Researcher: The target is a cyanobacterial S-adenosyl-L-methionine-dependent methyltransferase: MIRSPEQFVYYSAYLMAAIRAQETERRDRLFSDPFAAQLAGKEAMALLDKQVTSQDKDFVAIRTRMFDDLVLKHAPAIKQVVILASGMDTRAFRLSLPKDLQLYEIDYEEILDAKNAILAEVSPKCQRHAIAADLTKLWTPRLFAAGYDSHSPSIWLLEGLLMYLNETDAHTLLQTVSRMTAPGSQIGLDLVNRKAAIDNDPYRAYFRSGVDIPEVVLSDYGWTTKVFQPGDEGASFGRCKTPPPPRDNPDISRAFIVHATKES

The starting nanobody, numbered sequentially, is: QVQLQESGGGLVQPGGSLRLSCAASGSLDAFIFMGWYRQDPGKGRELVALIFVIGITNYAGSVKGRFTISRDNAKNTVYLEMSSLKPEDTAVYYCNAGRFSSLFGLEHFWGQGTQVTVSS

Predicted complex (target, then binder):
Amino acid sequence: MIRSPEQFVYYSAYLMAAIRAQETERRDRLFSDPFAAQLAGKEAMALLDKQVTSQDKDFVAIRTRMFDDLVLKHAPAIKQVVILASGMDTRAFRLSLPKDLQLYEIDYEEILDAKNAILAEVSPKCQRHAIAADLTKLWTPRLFAAGYDSHSPSIWLLEGLLMYLNETDAHTLLQTVSRMTAPGSQIGLDLVNRKAAIDNDPYRAYFRSGVDIPEVVLSDYGWTTKVFQPGDEGASFGRCKTPPPPRDNPDISRAFIVHATKES
Amino acid sequence: QVQLQESGGGLVQPGGSLRLSCAASGSLDAFIFMGWYRQDPGKGRELVALIFVIGITNYAGSVKGRFTISRDNAKNTVYLEMSSLKPEDTAVYYCNAGRFSSLFGLEHFWGQGTQVTVSS
């Protein structure tokens, strides 16, 4: 059976690493990822400028920085980090994290094994746990078995994930995360709006879901949100100087970057 | 604007061979993948074969071992070599290409289709 859209998602993890590698070489870089070039590999690095616009590279850089800042802000007090669909993420190796921090990466075995092999000689900055699982199946027992404590606050990253799930699976995942997070927990996630996800051809769109009002959707799962678009204050870093269009126009495709706090 | 032009369809007897071609208006490296879909009347399009920019290929189970997809970057062309053709391979074959759109969405492009008919 052919799985062409899924292989596109797999390739995109290497391409995201290529974007972080290119960001690292900038004088005005928003972050440094010294492992990204090795993870991307020569093919993704060679194709990057042919496949990705500078605007989308800037979006990835802004999103990476905002979620780095979220983790670094809360990690001294919160001792658990969970990264869903981690791909070629390197936060466990590059962020200045407490050595006793528990960091759980969840993805398919193939991509975790590829990352672990490339980084075999690099020590994580914290206690890293690589957990092979399919997020559309029953995955939470493996997280608990690795030591996750649902009674303690945690930091969650759902980066480049929800828009690739259909609406039912995206809501199921958010509900699952909500039910296993304690009050005071933090989540970083990104979304696209419905316009960005709508397509008249069932085989045309890669995005499978979108939301217009992340604040309302996430409040149903117990989260108080701060929602950004690239270009907003706190979501520009000098890389996106044009303010985003007003949020009340549903006919413009847009992305949201969200920081949220779990209520009691 | 991306344009895809198919050629090579036609009538062939069972067990025969055909080569489909798809010429793109620009460099194939702009696409994450290219491939072929086919469609029976009144049904949705069914994926037949894909080739990724990094060289990985995938085939529908019904065509694996009989069809081969390849690309020629110098000619901006993707080929489908079809052998051991069966009556159930009769369909309109569409060339497809996918690339990143804004915000890392996926944009598909389609050719007009070429008829392949396998009959005795």

Where do they meet?

Modeller: On target helices bearing Phe8, Tyr11, Leu15 and Asp56, and on loops around Tyr203 and Arg254. Every structure and binding verdict here comes from computation, not experiment.

Researcher: Is the p.Phe31Leu variant going to bind worse?

Modeller: Yes, far worse, with no reliable pose predicted. Phe31 in CDR1 only grazes the target's Gln51, so contacts don't explain this. The ring may support the loop's shape.

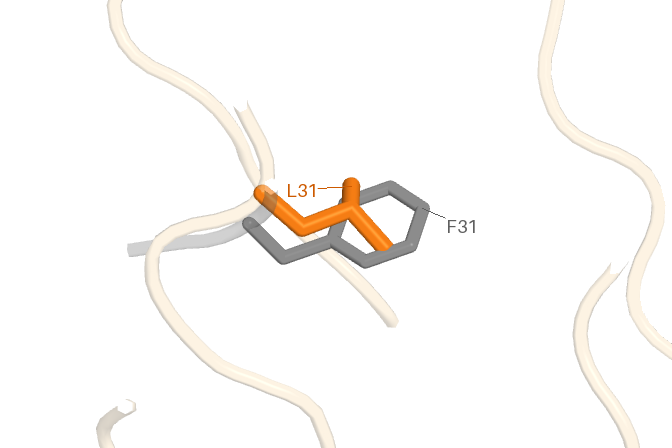
Here p.Phe31Leu is overlaid on the earlier pose, old side chain gray and new orange, with no target residue (blue) near enough to draw. In every panel, a dashed line is a polar contact in that particular model; the description keeps to bonds found in a majority of the models.

Researcher: Which way does affinity move with p.Asn58Glu/p.Phe100Tyr?

Modeller: Upward in the prediction, making this the best design so far. In CDR2, Asn58 brushes the target's Ile2 and Gln7, and Glu58 only Gln7. In CDR3, Phe100 packs against target Phe8, Leu15, Gln51 and Val52, while Tyr100 retains just Leu15. However, the binder's Phe104 gains target Phe59, and its His108 hydrogen-bonds to Asp201. CDR3 may settle better, but neither substitution can be credited alone.

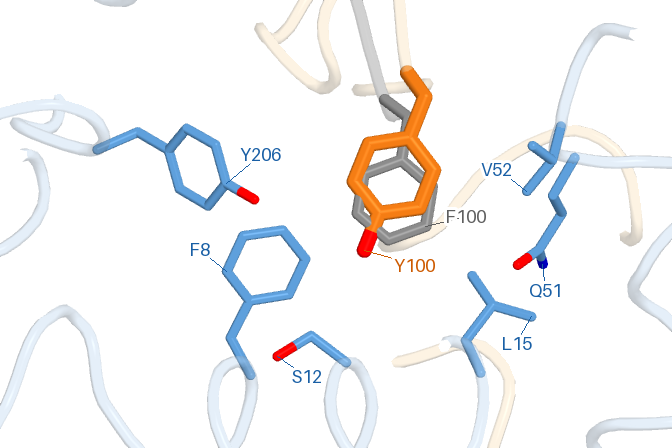
The p.Phe100Tyr substitution is shown near target Phe8, Leu15, Gln51 and Val52.

Researcher: Does p.Leu106Ala impair binding?

Modeller: Yes, severely in the prediction, leaving no dependable pose. Leu106 in CDR3 lies against the target's Phe8 and Tyr206, and a methyl group is probably too short to bridge those rings.

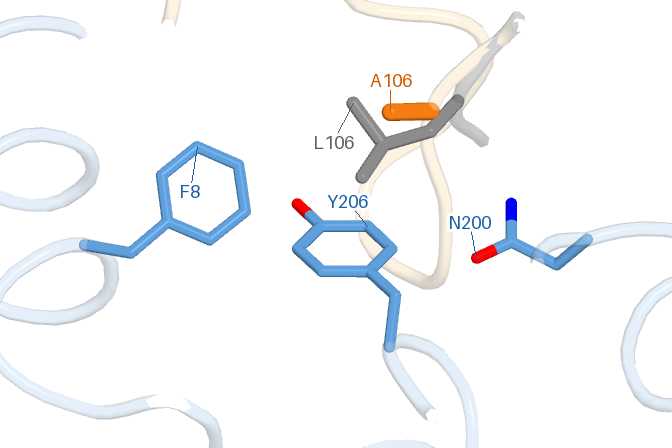
The p.Leu106Ala substitution is overlaid on the earlier pose beside target Phe8 and Tyr206.

Researcher: Does p.Leu103Pro/p.Leu106Pro sacrifice binding strength?

Modeller: Yes, predicted strength falls. Leu103 in CDR3 contacts target Arg254 and Ala255, and its backbone hydrogen-bonds to Asp56. Pro103 keeps only Ala255, and Pro106 only Phe8. The pose shifts: the binder's Ser102 takes up a backbone bond to Asp56, but its Phe104 loses Met16, Ile19 and Val52. Proline restricts the backbone and lacks an amide hydrogen, so either substitution could distort the loop.

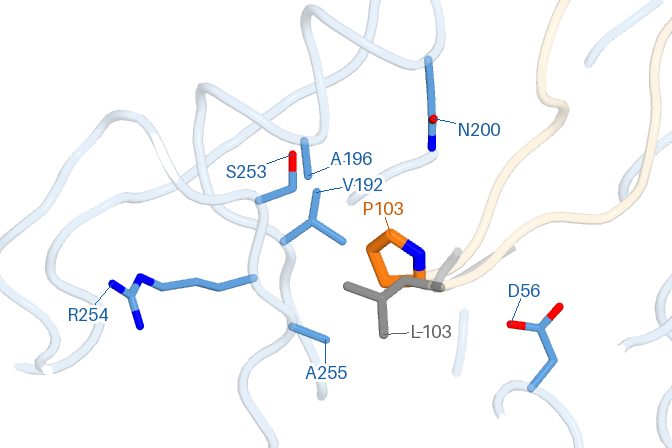
The p.Leu103Pro substitution is shown near target Asp56, Arg254 and Ala255.

Researcher: Does p.Ile32Thr weaken or strengthen binding?

Modeller: It greatly weakens predicted binding, and no convincing pose emerges. Ile32 in CDR1 nestles against target Phe8, Tyr11 and Gln51, a largely aromatic patch that probably suits a hydroxyl poorly.

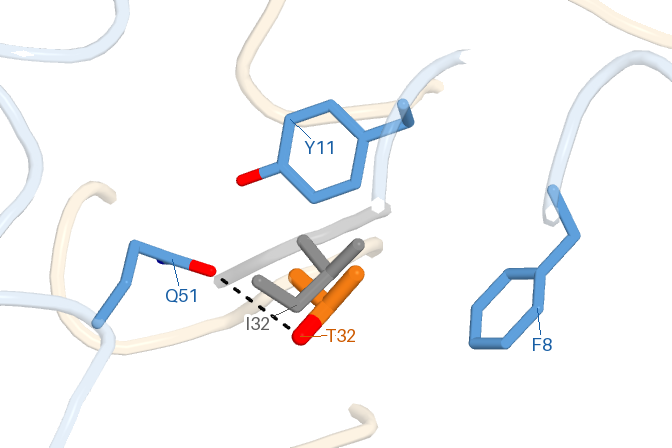
The p.Ile32Thr substitution is shown with target Phe8, Tyr11 and Gln51.

Researcher: Is p.Asp29Ala/p.Tyr100Val going to bind worse?

Modeller: Yes, much worse by prediction, with the pose uncertain. Asp29 in CDR1 rests on target Leu47, forms a salt bridge with Lys50 and makes a backbone hydrogen bond to Gln51. Alanine removes that charge, while Val100 removes the ring lying on Leu15. Either loss could be responsible.

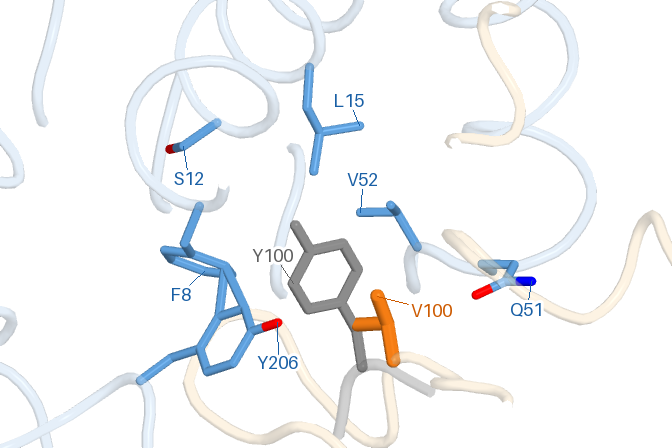
The p.Tyr100Val substitution is shown near target Phe8, Leu15 and Val52.

Researcher: Where does affinity go with p.Ile54Asn/p.Leu103Thr?

Modeller: Sharply downward in the model, which finds no trustworthy pose. Ile54 in CDR2 sits against target Tyr11 and Glu43, and Leu103 against Arg254 and Ala255. Both become polar, plausibly spoiling hydrophobic packing, though their effects can't be separated.

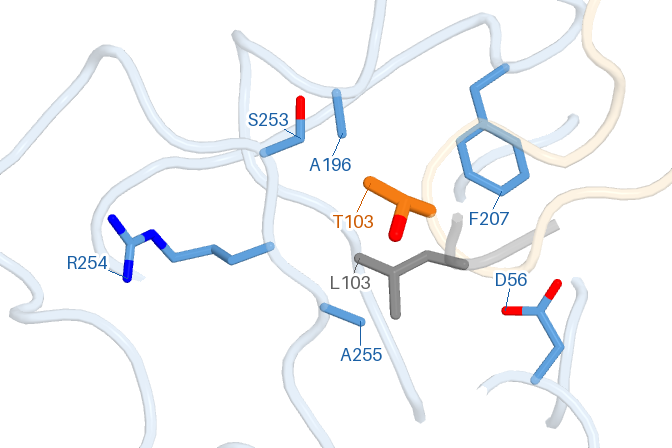
The p.Leu103Thr substitution is shown near target Asp56, Arg254 and Ala255.

Researcher: Does p.Leu106Tyr impair binding?

Modeller: Yes, predicted binding suffers. Tyrosine still reaches target Phe8 and Tyr206, and the binder's Phe104 gains a backbone hydrogen bond to Tyr164, but its Ile32 loses Phe8. Together with the alanine result, this suggests a space sized for leucine.

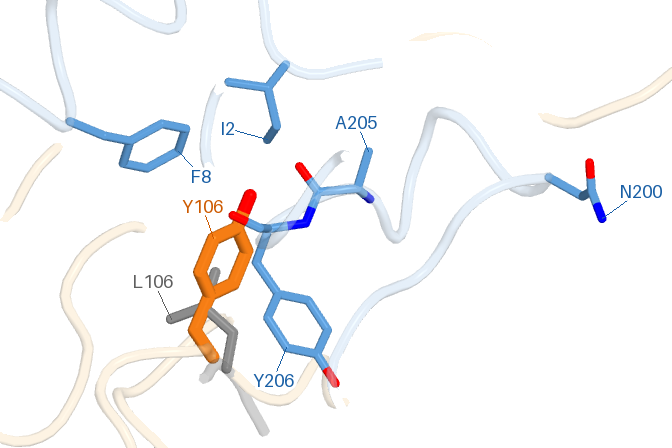
The p.Leu106Tyr substitution is shown with target Phe8 and Tyr206.

Researcher: Does p.Leu103Phe sacrifice strength?

Modeller: No, predicted strength improves, and this becomes the best design so far. Phe103 keeps the backbone bond to target Asp56 and the packing on Arg254 and Ala255, and adds Phe59. The larger ring seems to fill space that leucine leaves open.

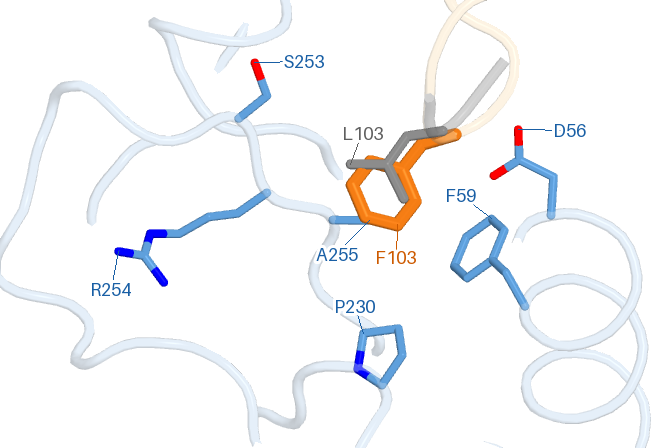
The p.Leu103Phe substitution is shown among target Asp56, Phe59, Arg254 and Ala255.

Researcher: Does p.Val53Gly weaken or strengthen binding?

Modeller: It strengthens computed binding and is carried forward. Val53 in CDR2 presses on target Tyr11 and Leu47, which glycine hardly reaches. Yet the binder's Phe52 now packs against Gln7 and Tyr11, and its Ile54 against Tyr14. Removing the side chain may let these neighbours settle closer to the helix.

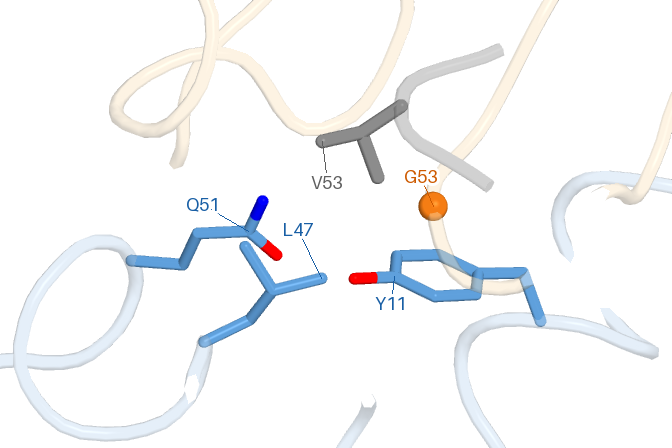
The p.Val53Gly substitution is shown beside target Tyr11, Leu47 and Gln51.

Researcher: Is p.Ile32Val going to bind worse?

Modeller: No, about equally in the prediction, so Ile32 stays. Valine gives up target Gln51 but holds Phe8 and Tyr11. Since similarly sized threonine fares so poorly in an earlier design, nonpolar character appears to matter more than length.

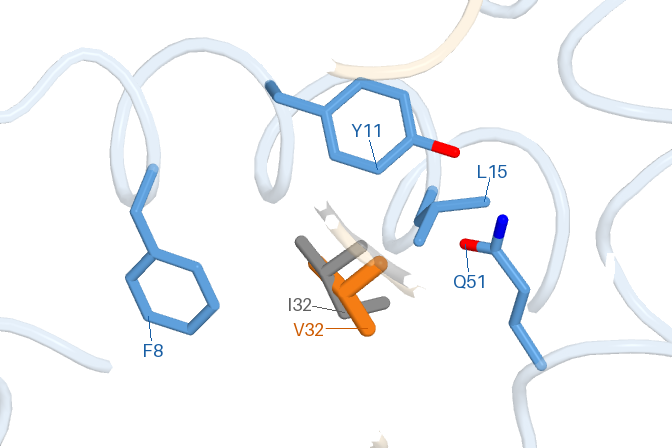
The p.Ile32Val substitution is shown with target Phe8, Tyr11 and Gln51.

Researcher: Which way does affinity move with p.Ile54Phe/p.Gly105Phe?

Modeller: Downward, as modelled. Phe54 keeps isoleucine's contacts with target Tyr11, Tyr14, Glu43 and Ala44, and adds Leu47. Gly105 in CDR3 skims target Phe207, whereas Phe105 packs against it and against Val192, Ala196, Asn200 and Ser253. Meanwhile, the binder's Ile56 loses Tyr11 and its Phe103 loses Ser253. Either new ring may displace well-seated neighbours.

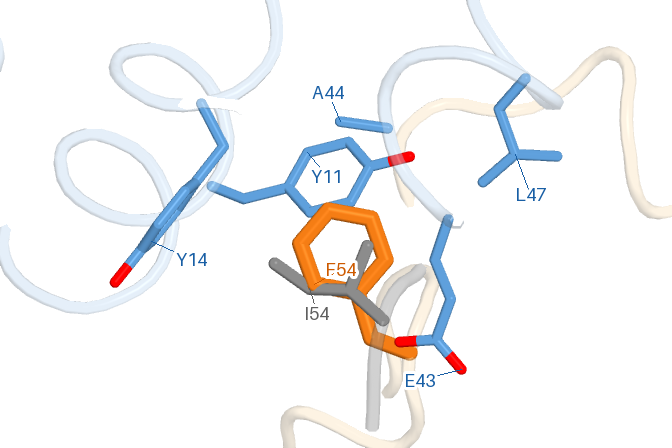
The p.Ile54Phe substitution is shown among target Tyr11, Tyr14, Glu43, Ala44 and Leu47.

Researcher: Does p.Ile56Thr/p.Phe104Leu impair binding?

Modeller: Yes, the predicted loss is large. Ile56 in CDR2 covers target Gln7, Tyr10 and Tyr11, while threonine makes no lasting contact. Phe104 fits among target Met16, Ile19, Val52, Asp56, Phe59 and Val60. Leucine retains only Met16 and Asp56, adding a backbone bond to Tyr164. The binder's Glu58 also loses a salt bridge with Arg204. This pair alone can't apportion the damage.

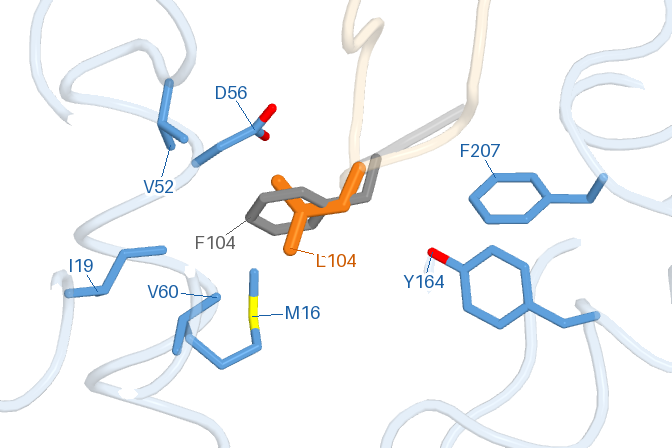
The p.Phe104Leu substitution is shown near target Met16, Ile19, Val52, Asp56, Val60 and Tyr164.

Researcher: Does p.Phe104Leu by itself sacrifice strength?

Modeller: Yes, predicted strength drops steeply even with Ile56 intact. Leucine makes the same reduced contacts, and the binder's Ile32, Phe33 and Tyr37 lose target Phe8, Tyr206 and Arg204, respectively. The ring likely anchors the wider interface by filling this hydrophobic pocket. The cost of Thr56 remains unknown.

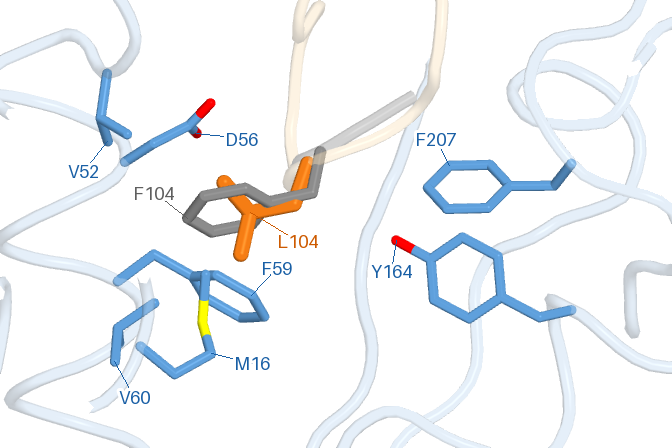
The lone p.Phe104Leu substitution is shown near target Met16, Val52, Asp56, Phe59, Val60 and Tyr164.

Researcher: Which design is best overall?

Modeller: The one carrying p.Val53Gly/p.Asn58Glu/p.Phe100Tyr/p.Leu103Phe, which has a confidently modelled interface and is predicted to bind far better than the start: QVQLQESGGGLVQPGGSLRLSCAASGSLDAFIFMGWYRQDPGKGRELVALIFGIGITEYAGSVKGRFTISRDNAKNTVYLEMSSLKPEDTAVYYCNAGRYSSFFGLEHFWGQGTQVTVSS

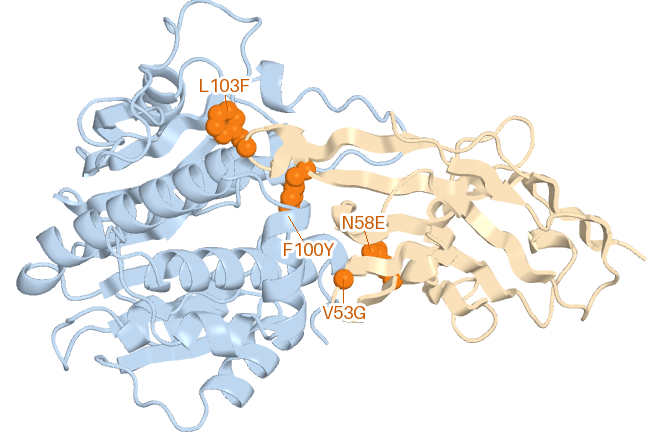
The final complex has the target pale blue, the binder pale orange and side chains differing from the start as orange spheres.

Researcher: What does this target want from a binder?

Modeller: The predictions favor hydrophobic side chains of well-matched size. In CDR3, that means Phe104 in the pocket lined by target Met16, Ile19 and Val60, Phe103 against Phe59, and Leu106 bridging Phe8 and Tyr206. In CDR1, they favor keeping Phe31, with isoleucine or valine at 32. In CDR2, Gly53 appears to help its nonpolar neighbours meet target Tyr11 and Tyr14.

The binder's Tyr100 and its salt bridges, Asp29 to Lys50 and Glu58 to Arg204, belong to the favored design, though none is tested alone. The predictions argue against a hydroxyl at 32, leucine at 31 or 104, and a much smaller or larger residue at 106. As pairs, they also disfavor prolines at 103 and 106, polar residues at 54 and 103, and added rings at 54 and 105.